Designing a helical minibinder against SufU

The target was the zinc-dependent sulfurtransferase SufU from Pseudomonadota, possibly a single domain of it: MSSALRQLYQDVIMEHSRNPRNVGKMDDANAEANGNNPLCGDKISVYVKLDREIIVDAKFDARGCAISVACASMMTEMLKGKTIQEAKGAYARFVDLLTSSDIPSIPKDEILSSLMGVREFPTRIKCATLPWQTLVAAIDGSAKIVTTE

The starting design was a 64-residue minibinder: PPLTPAERDHREFLRRERAILARAARRPDDSEEEQERRREEMFEELLALDNWFEERRAERRAAQ

Predicted starting complex, target first:
Amino acid sequence: MSSALRQLYQDVIMEHSRNPRNVGKMDDANAEANGNNPLCGDKISVYVKLDREIIVDAKFDARGCAISVACASMMTEMLKGKTIQEAKGAYARFVDLLTSSDIPSIPKDEILSSLMGVREFPTRIKCATLPWQTLVAAIDGSAKIVTTE
Amino acid sequence: PPLTPAERDHREFLRRERAILARAARRPDDSEEEQERRREEMFEELLALDNWFEERRAERRAAQ
């Protein structure tokens, strides 16, 4: 219980929630989407600038809990310069990490490993995945609004 | 337009969470003991906040 809260609110999570990177709208975005978490009410917009298959810039604007803000901050920081394939691969690993019933191996990525504590809080899993689902929707050009279910 | 009860509770949750985290921020002159004490207070407050939010959701559901 208290150990799980300490794992959830690691220093890196708190730092990113307090001082989020890449906040704001992006005037030259060519991909964007909006997402919401109907369980708690978190909302996010994700803005991406794609150059062919490369994510050259990413920003977000959110009204959400510390977990979703920190996750969006870390996501946008991690994915700059990555390919769309790399971003979708990172998303798939992240979802598997949070939802697998088996004890997962510790991820090599420092950002993904810092979110291991979210596994112990089912209601916070959707806070953590909302930014990623919204980013993938923006890249795919599929929806203006994404809802975590 | 006025906020729904769920929207109002969510905004209050965010306001309280932000305040808790801000009070727990590391200060330049903190000893390790002072930092740990502030973190312990933070965890107690966050747990209470989560409980409050769950109770609010249950109360809204019961009032329907």

Its two helices both lay against the target. On the first, His10, Leu14 and Glu17 met the target's Cys40–Asp42 and Arg63–Ala66 stretches. On the second, Phe43 and Leu46 faced the target's N-terminal helix, Asp50 paired with target Arg124, and Phe53 rested on target Cys40. All structures and binding outcomes here are computational predictions, not experimental measurements. Each design was made from the best so far, the incumbent, and compared with it.

1. Leu21Phe/Met42Asn left the design about as likely to bind, by the model. Phe21 traded target Tyr9 and Arg18 for Ile13, Met14 and Ala66, while the shorter, polar Asn42 left target Met14 and only grazed Gln10. The binder shifted, its gains and losses apparently cancelling, and the starting design stayed the incumbent.

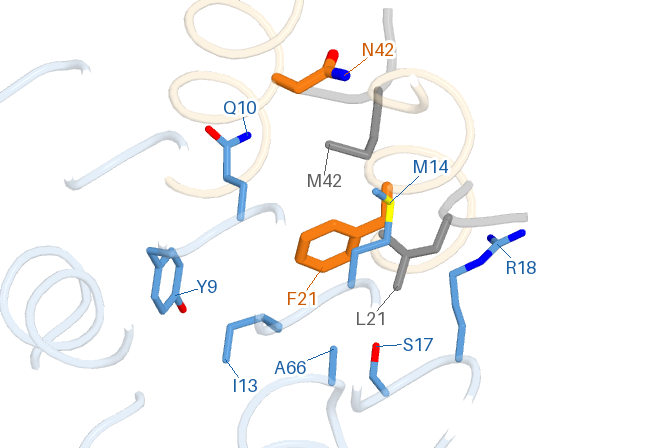
Leu21Phe/Met42Asn near target Tyr9, Gln10, Ile13 and Met14, with old side chains gray, new ones orange and target residues blue. Dashes in these pictures mark polar contacts in a single prediction; the description keeps to bonds found in a majority of the models.

2. With Arg11Glu/Ala25Leu, the model found binding more likely. Arg11 had sat near the like-charged target Arg63, whereas Glu11 formed a salt bridge with it. Leu25 packed against target Arg18, which alanine had scarcely reached. Either change could have helped, and both passed into the new incumbent.

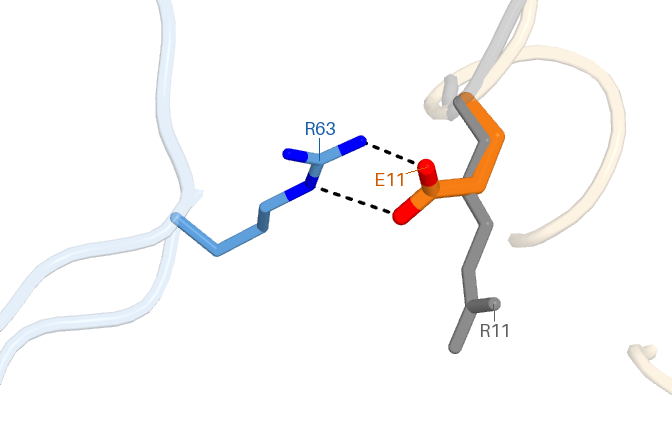
Arg11Glu beside target Arg63.

3. Glu17Ile/Arg26Tyr was far less likely to bind, by the model, and yielded no reliable pose. Glu17 had packed on target Cys65 and Ala66, hydrogen-bonded to the Ala66 backbone and paired with Arg124. Isoleucine cannot supply those polar bonds, nor tyrosine the salt bridge from Arg26 to target Asp11.

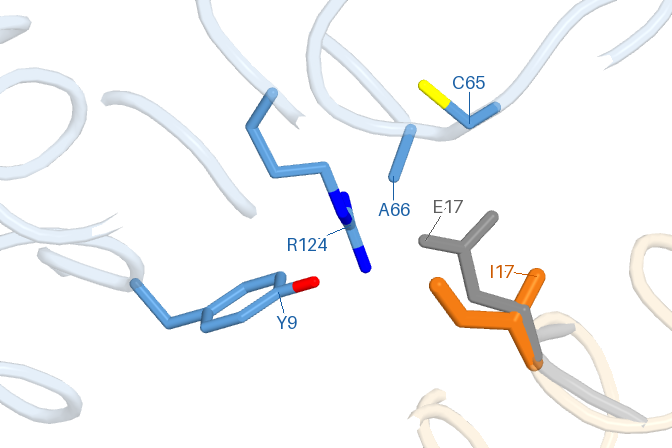
Glu17Ile laid onto the incumbent's pose, with target Tyr9, Cys65, Ala66 and Arg124.

4. For His10Tyr/Glu11Arg/Leu25Val/Phe43Leu, the predicted chance of binding fell steeply. Tyr10 kept histidine's contacts and added a hydrogen bond to the target's Cys65 backbone, and Leu43 still met target Leu5 and Arg6. However, Arg11 again faced target Arg63, and Val25 hardly reached target Arg18. Undoing the incumbent's recent gains was a plausible cause.

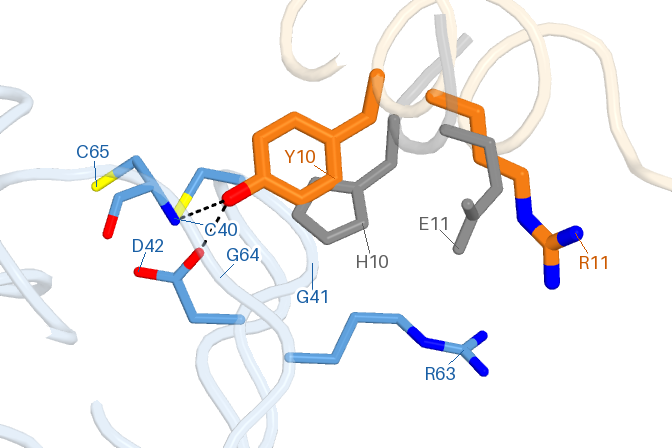
His10Tyr/Glu11Arg with target Cys40, Asp42, Arg63 and Cys65.

5. The model rated Glu11Lys/Glu17Leu/Arg26Glu/Met42Phe much less likely to bind and could not place it confidently. The changes removed the binder's partners for target Arg63, Arg124 and Asp11, and replaced the methionine lying on target Met14. The charge reversals at 11 and 26 may have turned attraction into repulsion.

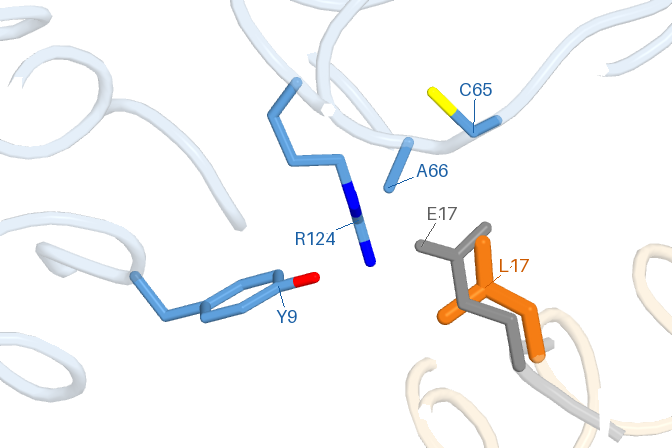
Glu17Leu superimposed on the incumbent's pose, near target Cys65, Ala66 and Arg124.

6. Leu14Lys/Glu40Arg/Phe43Tyr/Phe53Trp made binding far less likely in the model. Lys14 lost leucine's packing on target Arg63, Arg40 exchanged a salt bridge with target Arg6 for contact with Met1, and Trp53 only brushed target Cys40. Tyr43 gained a hydrogen bond to the target's Tyr9 backbone, but the binder moved and its Glu11 salt bridge broke. Added positive charge probably suited these arginine-rich surroundings poorly.

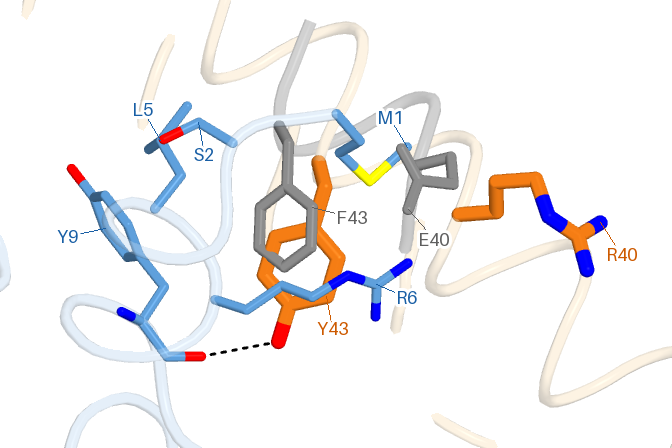
Phe43Tyr/Glu40Arg with target Met1, Leu5, Arg6 and Tyr9.

7. Glu17Trp/Arg39Lys was, by the model, much less likely to bind, with no trustworthy pose. Lysine kept the charge with which Arg39 had paired with target Asp11. Suspicion therefore fell more on Trp17, a bulky ring replacing the carboxylate that had engaged target Ala66 and Arg124.

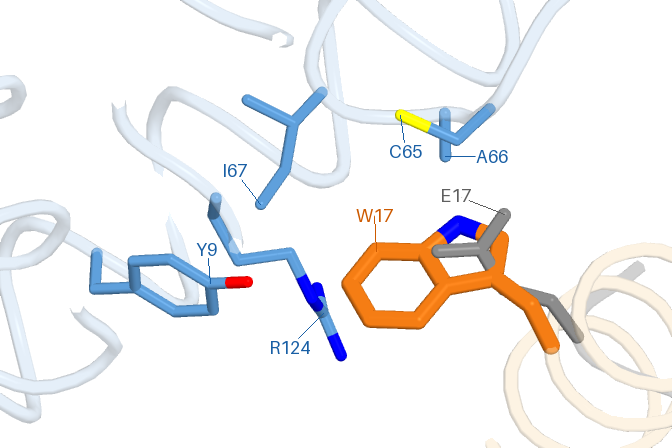
Glu17Trp among target Tyr9, Cys65, Ala66 and Arg124.

8. Predicted binding became far less likely with Glu17Val/Glu36Gln/Glu40Ala/Leu47Phe, and the placement was uncertain. The acids at 36 and 40, both paired with target Arg6, were gone, and a ring replaced the leucine on target Met1. Valine, like the earlier replacements for Glu17, lacked a carboxylate, a shared loss that suggested a common cause.

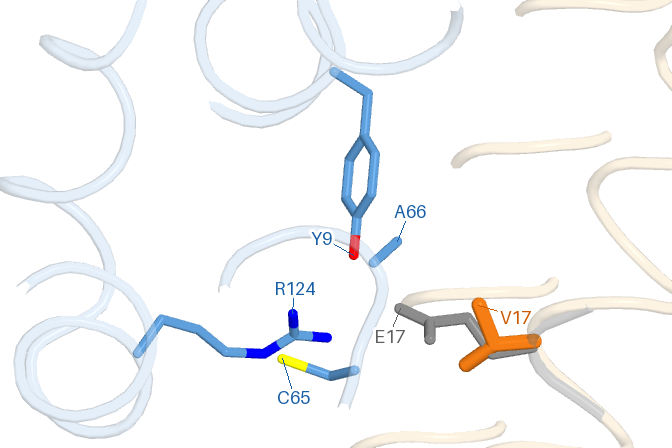
Glu17Val overlaid on the incumbent's pose, beside target Cys65, Ala66 and Arg124.

9. Glu41Arg was more likely to bind, by the model, and became the incumbent. Neither side chain made lasting contact with the target, so direct contacts did not explain the gain. Elsewhere, binder Phe43 reached target Glu120, and Leu46 and Leu47 settled on target Phe121, perhaps through a subtle adjustment of the second helix.

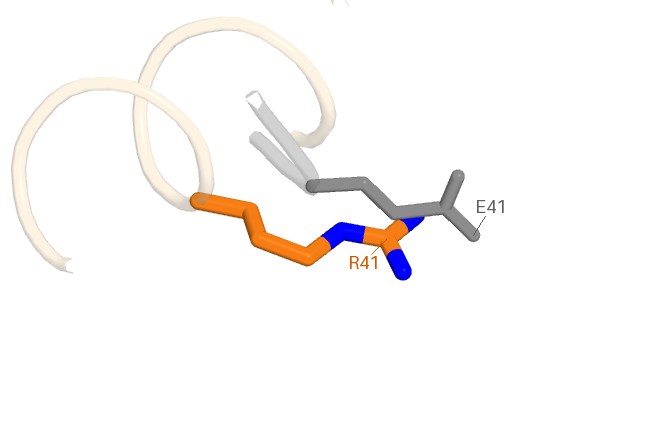
Glu41Arg, with no target residue close enough to draw.

10. Phe43Gln left the design far less likely to bind, according to the model, which found no dependable pose. The phenyl ring had packed among target Arg6, Glu120 and Phe121. This lone change suggested that the site needed a broad nonpolar surface, which glutamine lacks.

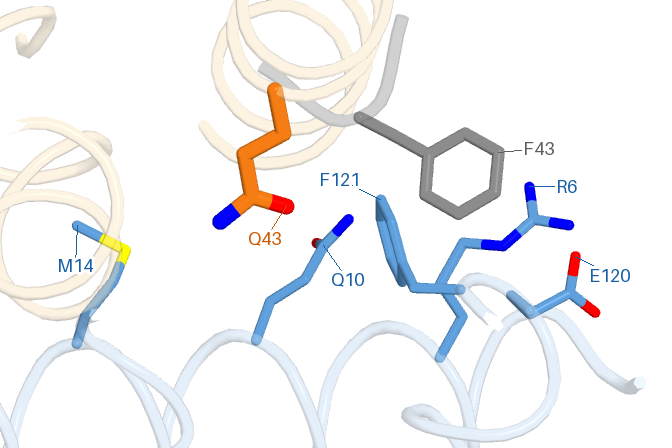
Phe43Gln laid onto the incumbent's pose, with target Arg6, Glu120 and Phe121.

11. Under Phe13Trp/Glu36Leu/Glu54Phe/Arg57Ala, the modelled likelihood of binding dropped sharply. Trp13 kept target Arg124 and added Cys40 and Cys65, Phe54 stayed on target Thr123, and Leu36 lost only glancing contacts. Ala57, however, gave up arginine's packing and backbone hydrogen bond at target Leu39, and binder Leu46 left target Phe121. These losses may have outweighed the larger ring's gains.

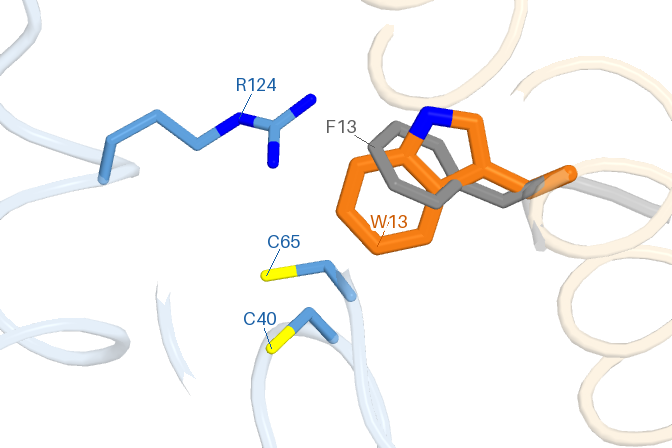
Phe13Trp against target Cys40, Cys65 and Arg124.

12. The model judged Phe53Asp much less likely to bind. Phenylalanine had covered target Cys40, whereas the small, charged aspartate found no stable partner. The binder shifted, and its Leu25, Arg39 and Met42 lost packing on the target's N-terminal helix. The ring thus seemed to steady the whole arrangement.

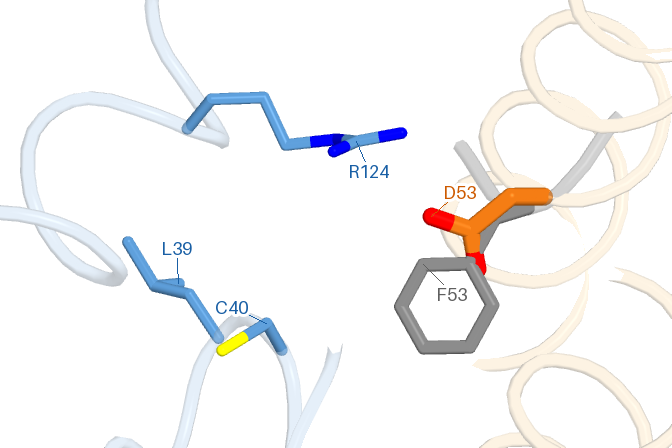
Phe53Asp near target Leu39, Cys40 and Arg124.

13. His10Leu/Glu36Tyr/Arg39Leu/Glu54Lys was far less likely to bind, by the model, and had no convincing pose. Leucine could replace neither the hydrogen bond from His10 to target Asp42 nor the salt bridge from Arg39 to target Asp11. Those losses were plausible causes, although Glu54 on target Thr123 and the lightly engaged Glu36 had also changed.

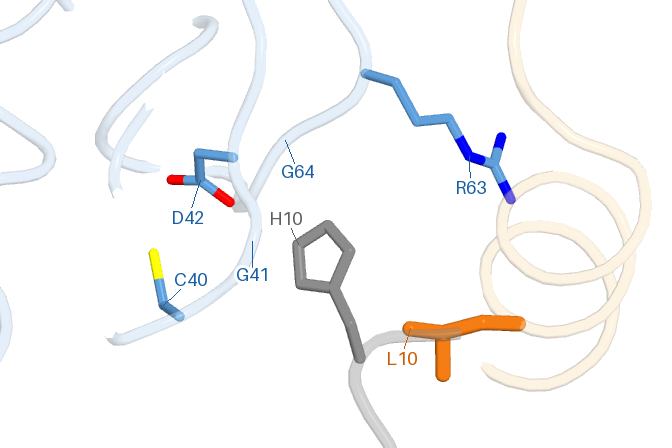
His10Leu superimposed on the incumbent's pose, near target Cys40, Gly41 and Asp42.

14. With Leu14Asp/Glu36Leu, binding was predicted to be much less likely. Leu14 had lain across target Arg63, Gly64 and Cys65; Asp14 kept only Cys65 and approached the like-charged target Asp42. The binder shifted, breaking the polar bonds of His10 and Glu11. Since Glu36 had contributed little contact, position 14 was the likelier cause.

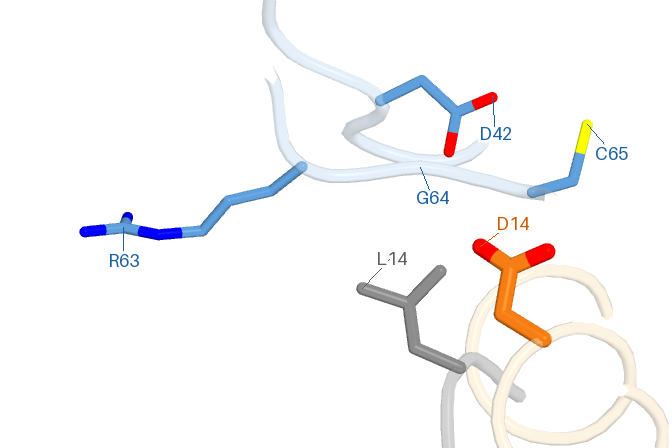
Leu14Asp with target Asp42, Arg63, Gly64 and Cys65.

15. Leu21Met/Met42Gln/Phe43Trp/Asp50Asn was more likely to bind, by the model, and took over as incumbent. Trp43 kept phenylalanine's partners and extended to target Met1, Tyr9 and Gln10. Gln42 traded packing on target Gln10 and Met14 for a hydrogen bond to Gln10, while Met21 packed on Met14, which leucine had only skimmed. Asn50 replaced the salt bridge to target Arg124 with hydrogen bonds to Thr123 and Arg124, and packed on Phe121. The gain could not be assigned to one change.

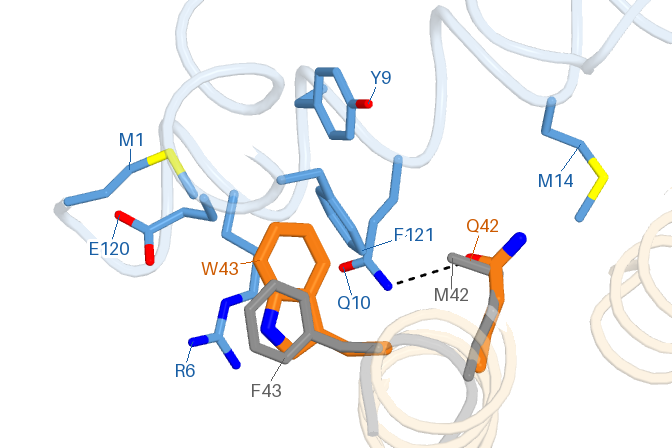
Phe43Trp/Met42Gln with target Arg6, Tyr9, Gln10, Met14 and Phe121.

16. Glu11Ile/Phe13Tyr/Leu47Phe/Asn50Leu was far less likely to bind in the model, which could not settle on a pose. Ile11 could not pair with target Arg63, nor Leu50 hydrogen-bond to target Thr123 and Arg124. The larger side chains at 13 and 47 may also have disturbed packing on target Arg124 and Phe121.

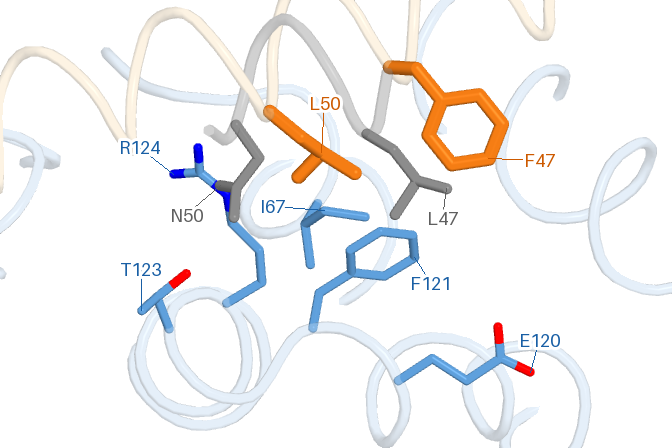
Asn50Leu/Leu47Phe near target Phe121, Thr123 and Arg124.

Design 15 was the best overall, carrying Arg11Glu/Leu21Met/Ala25Leu/Glu41Arg/Met42Gln/Phe43Trp/Asp50Asn. The model placed it confidently and rated it far more likely to bind than the starting design.

Its sequence was: PPLTPAERDHEEFLRRERAIMARALRRPDDSEEEQERRRERQWEELLALNNWFEERRAERRAAQ

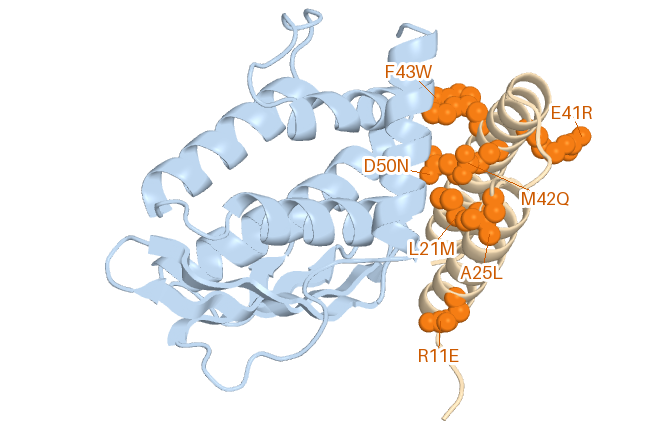
The final complex, with the target pale blue, the binder pale orange and side chains differing from the start as orange spheres.

On the binder's first helix, the predictions favored a hydrogen-bonding His10 by target Asp42, an acid at 11 facing target Arg63, and a nonpolar Leu14 across target Arg63–Cys65. They also favored Glu17 at the target's Ala66 backbone, with Met21 and the loop residue Leu25 covering target Met14 and Arg18.

On the second helix, single changes supported aromatic rings at 43, beside target Arg6 and Phe121, and at 53, on target Cys40, as well as the indirectly acting Arg41. The best design combined Trp43 with leucines at 46 and 47 on target Phe121, amides at 42 and 50 bonding to target Gln10, Thr123 and Arg124, and arginines at 39 and 57 reaching target Asp11 and Leu39.

The predictions disfavored positive charge at 11, either charge at 14, hydrophobic replacements for Glu17, and smaller polar side chains at 43 or 53. Only the last of these rested on isolated changes; the others were inferred from changes made in groups.